Q: The target is a PadR family transcriptional regulator from Evtepia: MKHDKISTKIAKAGTPLKHHDAEQKNRYSSGLEDNLKKALTELLILFLFGEEEHYIGELSPLLEKRSHGVLSIVFPYAAIYRITQSGYLTETKKKTAPDGRLRQYYAITETGRAYLQKLLETYQAFFQGVNDILLRGERHAPD

The starting binder is: GREEAIERALKQADRIFDLFLLNAPERGKEDLENEKEDMRDKIKKMSVEKAERLIDELKKEVIEPVKAVGKKPISREELDKIVDAN

Predicted complex (target, then binder):
């Protein structure tokens, strides 16, 4: 990451079509990052709702803040509607949000809590296995 | 300048939200109208570069159909045509 500076300054005899290599890399963040976001969005949304009720508009800023900027997600509106149609979230009453606006809040259902638990177990087992491969020799052996 | 670029981004965001609203489940549409207004307020305060990145991210919401929502697929070409229309 720190060594990408050189790409933007090279002006060789060839065509300078590659001036934006670093920008294209950032714009198309690795395919891995996009796939991880898609795979984890449902888990992360349900996790937040397991903590308390939310309105849709606060979820993206909350995820970005709690991940220290790693999860730069434009809120996936389709995912919320899918999760609600599956019975994992339900609409509650409209409430005045901290910004002073009246907003529709959602809450996790009992079925949603059970599904969240399964997602958490799947995530933990999968990424422990991945980390055992990638972090060989470190103190990564959680119970 | 800046004013023209921000106005263009606002129009593009409006069109993207309208496409999503067209296919959204009925019980979620009021929330999407509120989210649309929040997004407009944010875009007005952004740099042009940030606003353009936000538009690119919003396009992803409508390109890949969501099976459980019943959303009709839209191709990238169709989306760009609609979003970039004057």
């Amino acid at each position: 990451m720190k060594h990408d500076k050189i790409s933007t300054k090279i002006a060789k005899a060839g065509t300078p079509l590659k001036h934006h290599d670093a920008e294209q890399k950032n714009r198309y963040s690795s395919g891995l990052e996009d796939n991880l976001k898609k795979a984890l969005t449902e888990l992360l949304i349900l996790f937040l709702f397991g903590e308390e009720e939310h309105y849709i508009g606060e979820l993206s800023p909350l995820l970005e803040k709690r991940s220290h900027g790693v999860l730069s997600i434009v809120f996936p509106y389709a995912a919320i509607y899918r999760i609600t149609q599956s019975g994992y979230l339900t609409e509650t009453k409209k409430k005045t949000a901290p910004d002073g606006r009246l907003r529709q809040y959602y809450a996790i259902t009992e079925t949603g809590r059970a599904y969240l638990q399964k997602l958490l177990e799947t995530y933990q087992a999968f990424f422990q296995g991945v980390n055992d491969i990638l972090l060989r020799g470190e103190r990564h052996a959680p119970d | 300048g800046r004013e023209e670029a921000i106005e263009r981004a606002l129009k593009q965001a409006d069109r993207i939200f309208d496409l999503f609203l067209l296919n959204a489940p009925e019980r979620g549409k009021e929330d999407l109208e509120n989210e649309k207004e929040d997004m407009r307020d944010k875009i007005k305060k952004m740099s042009v570069e940030k606003a353009e990145r936000l538009i690119d991210e919003l396009k992803k919401e409508v390109i890949e159909p969501v099976k459980a929502v019943g959303k009709k697929p839209i191709s990238r070409e169709e989306l760009d045509k609609i979003v970039d229309a004057n």

A: All structures and binding outcomes here are computed predictions, not measurements.

Q: What is the verdict on the binder mutations D31P+N34K?

A: Predicted to be detrimental. Binder D31 touches target Q104 and hydrogen-bonds to target Y106, while binder N34 only grazes the target. Proline would remove that bond and may disturb helix 2, but the variant cannot be placed reliably, and neither mutation can be blamed alone.

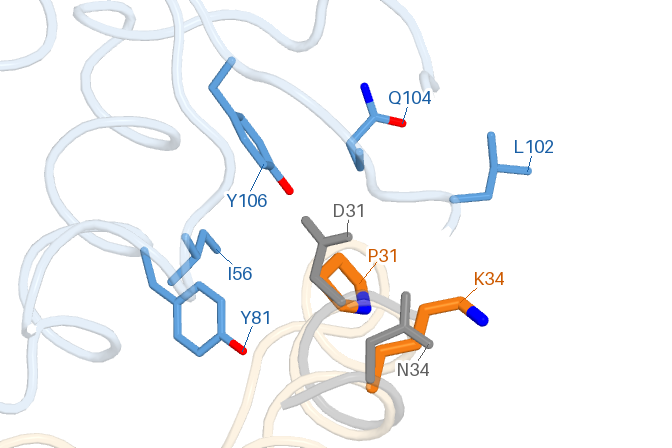
D31P+N34K near target L102, Q104 and Y106, with old side chains gray, new ones orange and target residues blue. The close-ups each come from a single predicted structure, whose polar contacts are dashed; only those that persist from model to model count as bonds in the text.

Q: Would V66D make a stronger or weaker binder?

A: Neither; predicted binding is comparable. The binder shifts, but neither side chain at this helix 3 position keeps contact with the target.

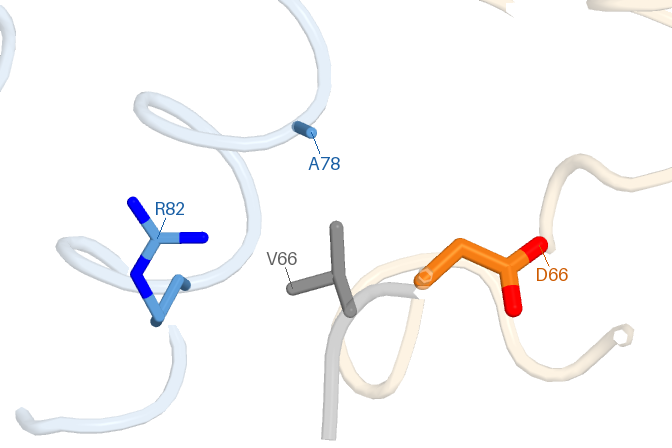
V66D with target A78 and R82.

Q: Would D31M+L32I be preferred over the parent, the best design so far?

A: No, neither is predicted to bind better. In helix 2, M31 trades aspartate's contacts for packing against target I56 and I80, while I32 meets target Y77 as leucine does. Binder K42 gains a hydrogen bond to the backbone of target G57, without net benefit.

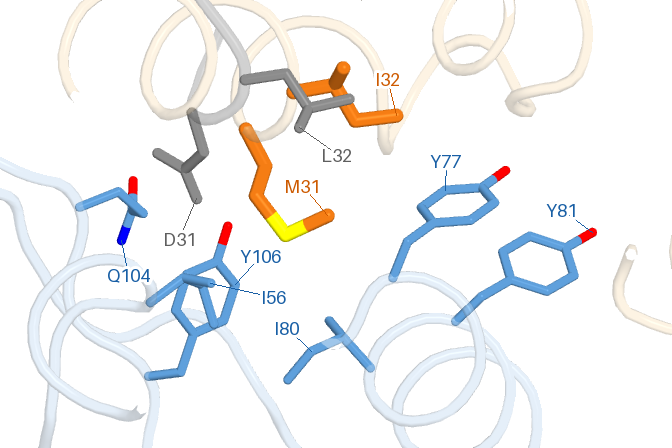
D31M+L32I with target I56, Y77, I80 and Y106.

Q: Summarise the binding consequence of D38W.

A: Reduced binding is predicted. In helix 2, D38 forms salt bridges with target R101 and R103, despite lying near the acidic target D99. Losing those bridges may explain the drop, though the variant's placement is uncertain.

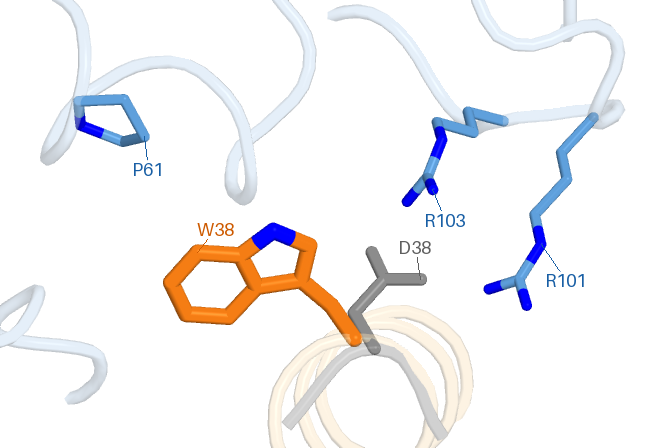
D38W laid onto the parent's pose, with target P61, R101 and R103.

Q: Does D31M alone reduce affinity?

A: No, predicted affinity stays about level. Methionine rests against target I56 and Y106, giving up the hydrogen bond to the latter. The binder shifts, and its E61 gains a hydrogen bond to the backbone of target A78. These changes may cancel out.

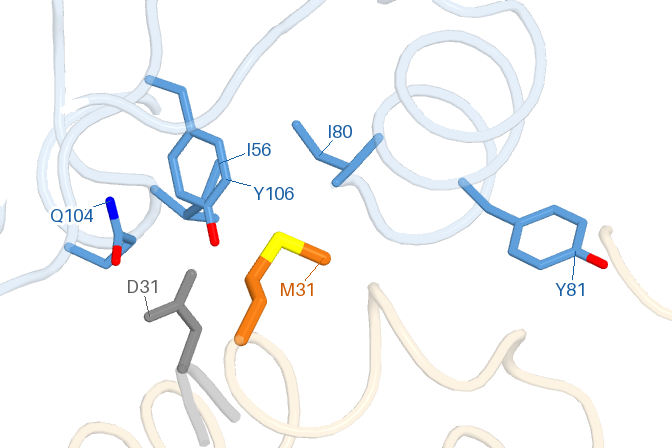
D31M with target I56, Q104 and Y106.

Q: What is the verdict on L54V?

A: Beneficial in the prediction, so it becomes the parent. Both side chains contact target V74 from helix 3. Binder E61 gains the bond to target A78's backbone, while binder P25 loses contact with target Y81 and binder D31 loses its bond to target Y106. The shorter valine may let the helices settle differently.

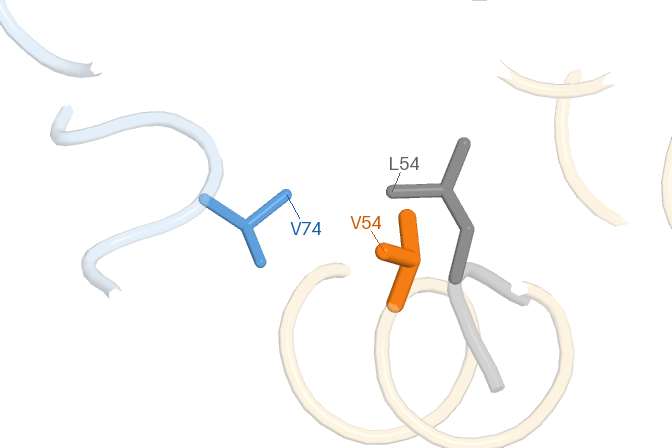
L54V with target V74.

Q: If D31M is made on this parent, is the binder stronger or weaker?

A: Stronger, as modelled, and the mutation is kept. Position 31 exchanges target Q104 for the hydrophobic target I56, although binder E35 loses a salt bridge to target R103. Here the aspartate already lacks its hydrogen bond, so replacing it may cost less than in the earlier trials.

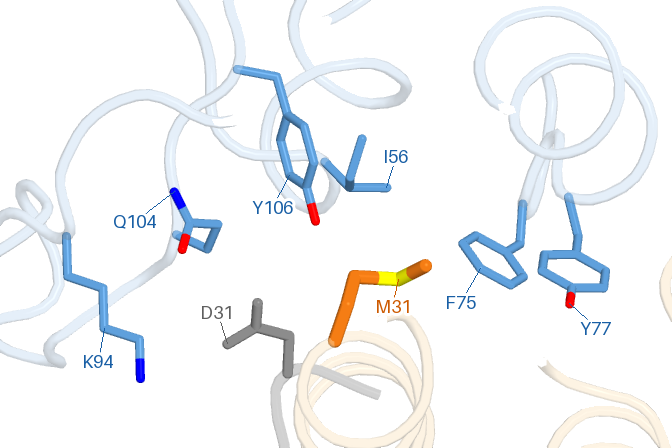
D31M with target I56, F75, Y77 and Q104.

Q: Would E35W be preferred over the parent?

A: No, the parent is predicted to bind far better. From helix 2, tryptophan retains contact with target I56 and F75 and adds target P76, but loses glutamate's hydrogen bond to the backbone of target G57. Binder L32 also leaves target F75. Extra hydrophobic surface apparently cannot make up for these losses.

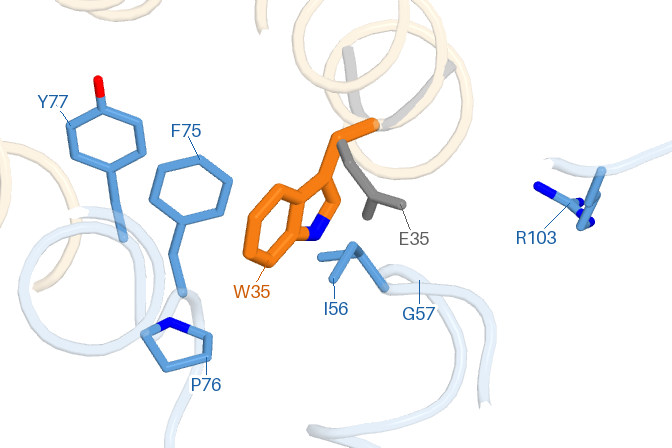
E35W with target I56, G57, F75 and P76.

Q: Summarise what P65F does to binding.

A: Predicted binding is greatly enhanced, giving a new parent. Proline touches only target Y77, whereas phenylalanine also reaches target A78 and Y81. The ring probably suits this tyrosine-rich patch, and removing proline may steady helix 3. Binder E35 and K50 gain salt bridges to target R103 and E64 respectively, while binder E61 loses its bonds to the target backbone.

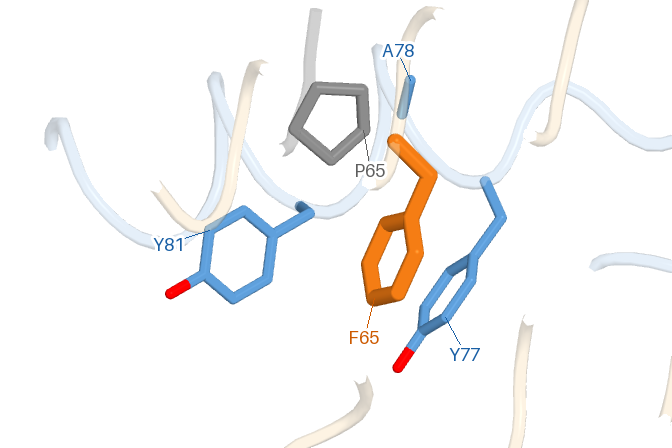
P65F with target Y77, A78 and Y81.

Q: Does F17L+V69K reduce affinity?

A: Yes, predicted affinity falls sharply. Binder position 17 in helix 1 still meets target F75, and position 69 in helix 3 still meets target Y81, so the contacts do not explain it. Losing a ring or placing a charge at a hydrophobic contact could each contribute.

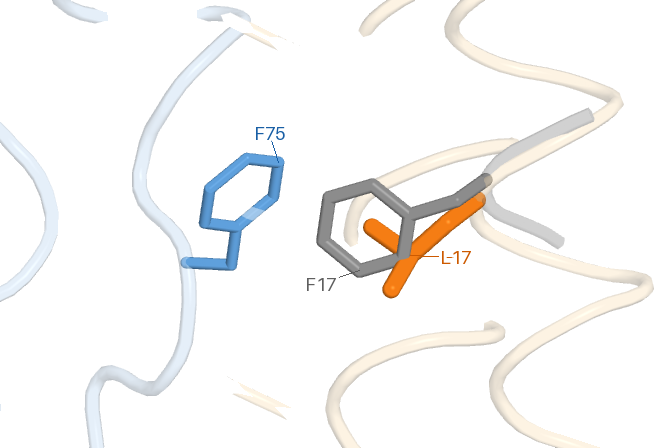
F17L with target F75.

Q: What is the verdict on G28F+D38W?

A: Predicted to be beneficial, and both are carried forward. In helix 2, G28 hardly reaches target Y77, whereas F28 lies against target Y81 and T84. Binder W38 gives up aspartate's salt bridges and only skims the target, while binder F17 and E35 gain contacts with target Y77. Since D38W alone fares worse on the starting parent, F28 plausibly helps by filling space, but no trial isolates it.

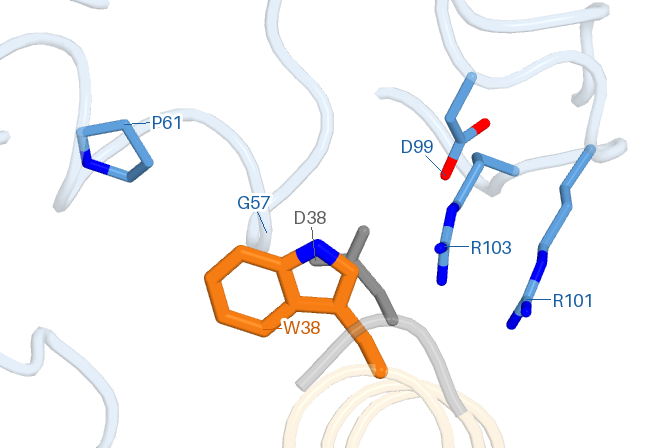
D38W with target G57, P61, R101 and R103.

Q: Would E26P+D41Q give a stronger or weaker binder?

A: Neither; it is expected to match the parent, which stays. In helix 2, position 26 has no lasting target contact either way. Q41 loses aspartate's salt bridge to target R101, suggesting that this pairing is dispensable.

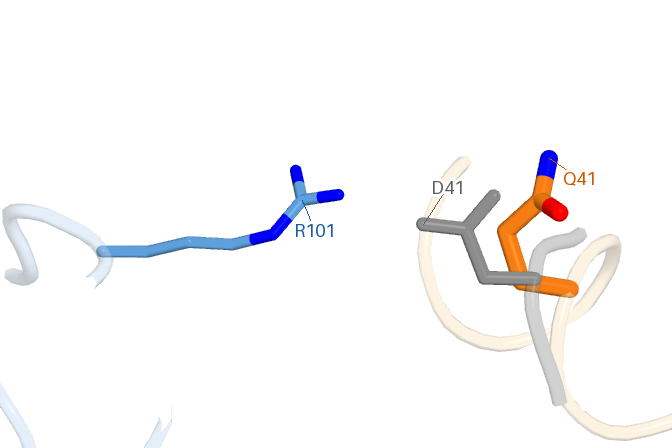
D41Q with target R101.

Q: Would F65W be preferred for engaging the target?

A: No, the two are predicted to bind similarly, so F65 stays. Tryptophan keeps target Y77 and swaps target A78 for Y81, while binder L32 loses its contact with target Y77. Either aromatic side chain seems to serve.

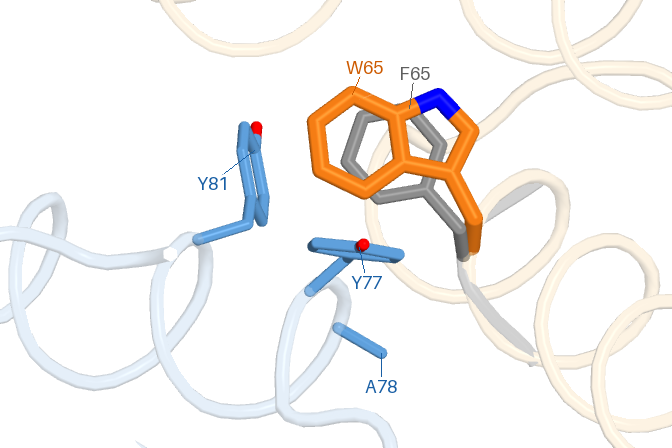
F65W with target Y77, A78 and Y81.

Q: Summarise the binding consequence of E61D.

A: Predicted binding is essentially unaltered, and the parent stays. From helix 3, both acids contact target F75 and Y77 and hydrogen-bond to the backbone of target Y77 and A78. The shorter side chain evidently still reaches the start of that target helix.

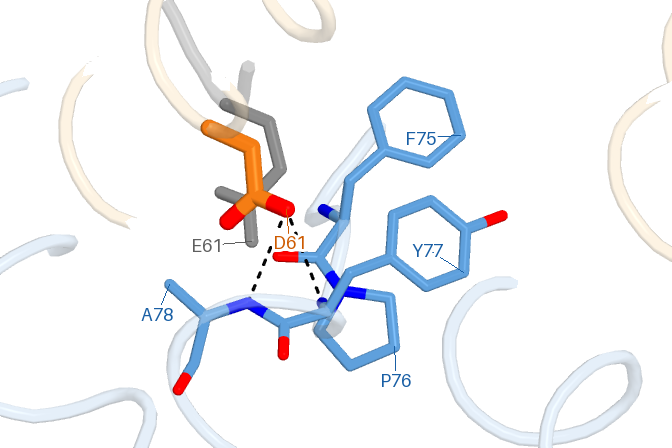
E61D with target F75, Y77 and A78.

Q: Does R53K reduce affinity?

A: No, computed affinity is about the same, and the parent is retained. In helix 3, arginine hydrogen-bonds to target S72 and leans on target I73, while lysine merely brushes the latter. Binder E35 gains contact with target I56, so the losses may be minor or offset.

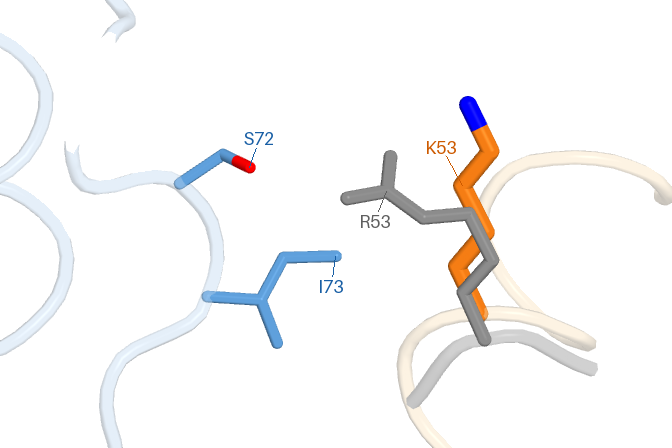
R53K with target S72 and I73.

Q: What is the verdict on E35S?

A: Strongly detrimental in the prediction. Serine still touches target Y77 but loses glutamate's hydrogen bonds to that residue and to target G57's backbone, probably because it is too short. Binder R53 also loses its bond to target S72, and binder A68 its contact with target Y81.

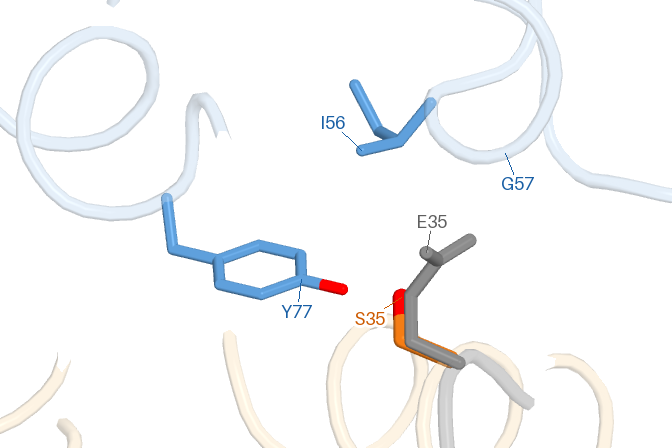
E35S with target I56, G57 and Y77.

Q: If E35R is made, is the binder stronger or weaker?

A: Far weaker, as modelled. Arginine bonds to the backbone of target V74 in place of glutamate's partners. The binder shifts and loses other contacts, including its R27 salt bridge to target E91. Length without a carboxylate seems insufficient here.

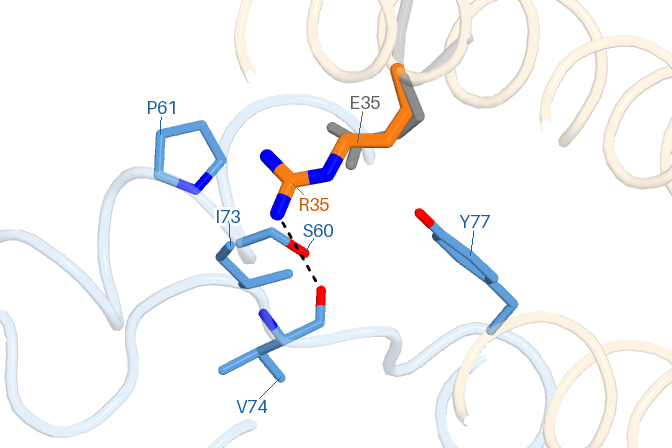
E35R with the parent laid onto the new pose, showing target I73, V74 and Y77.

Q: Which design comes out best overall?

A: The one carrying G28F+M31 in place of D31, together with D38W+L54V+P65F, which is predicted to bind far better than the start, with a confidently modelled interface: GREEAIERALKQADRIFDLFLLNAPERFKEMLENEKEWMRDKIKKMSVEKAERVIDELKKEVIEFVKAVGKKPISREELDKIVDAN

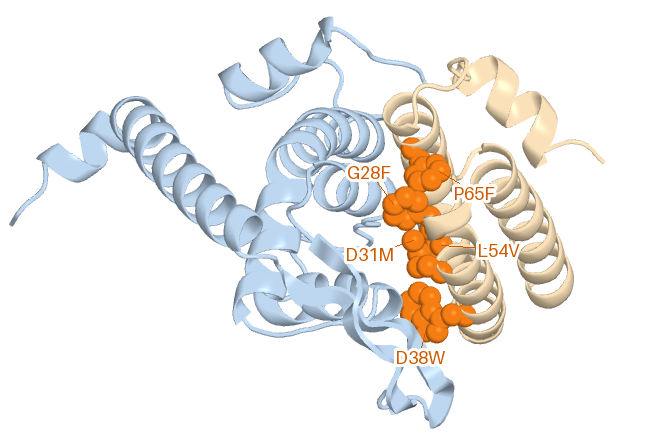
The final complex, with the target pale blue, the binder pale orange and side chains that differ from the start as orange spheres.

Q: What does this target want from a binder?

A: The predictions favor hydrophobic cover over target F75, Y77 and Y81. On the binder, that means an aromatic ring at 65 and probably at 28, a compact valine at 54, and, alongside that valine, methionine at 31 against target I56.

They also favor acids that accept hydrogen bonds from the target backbone: glutamate at binder 35 for target G57, and either glutamate or aspartate at binder 61 for target Y77 and A78. The polar contacts of binder D41 and R53 appear less important.

They disfavor tryptophan, serine or arginine at binder 35, and the pairs D31P+N34K and F17L+V69K. D38W depends on context: it is unfavorable alone on the starting design, yet accepted with G28F on a later parent.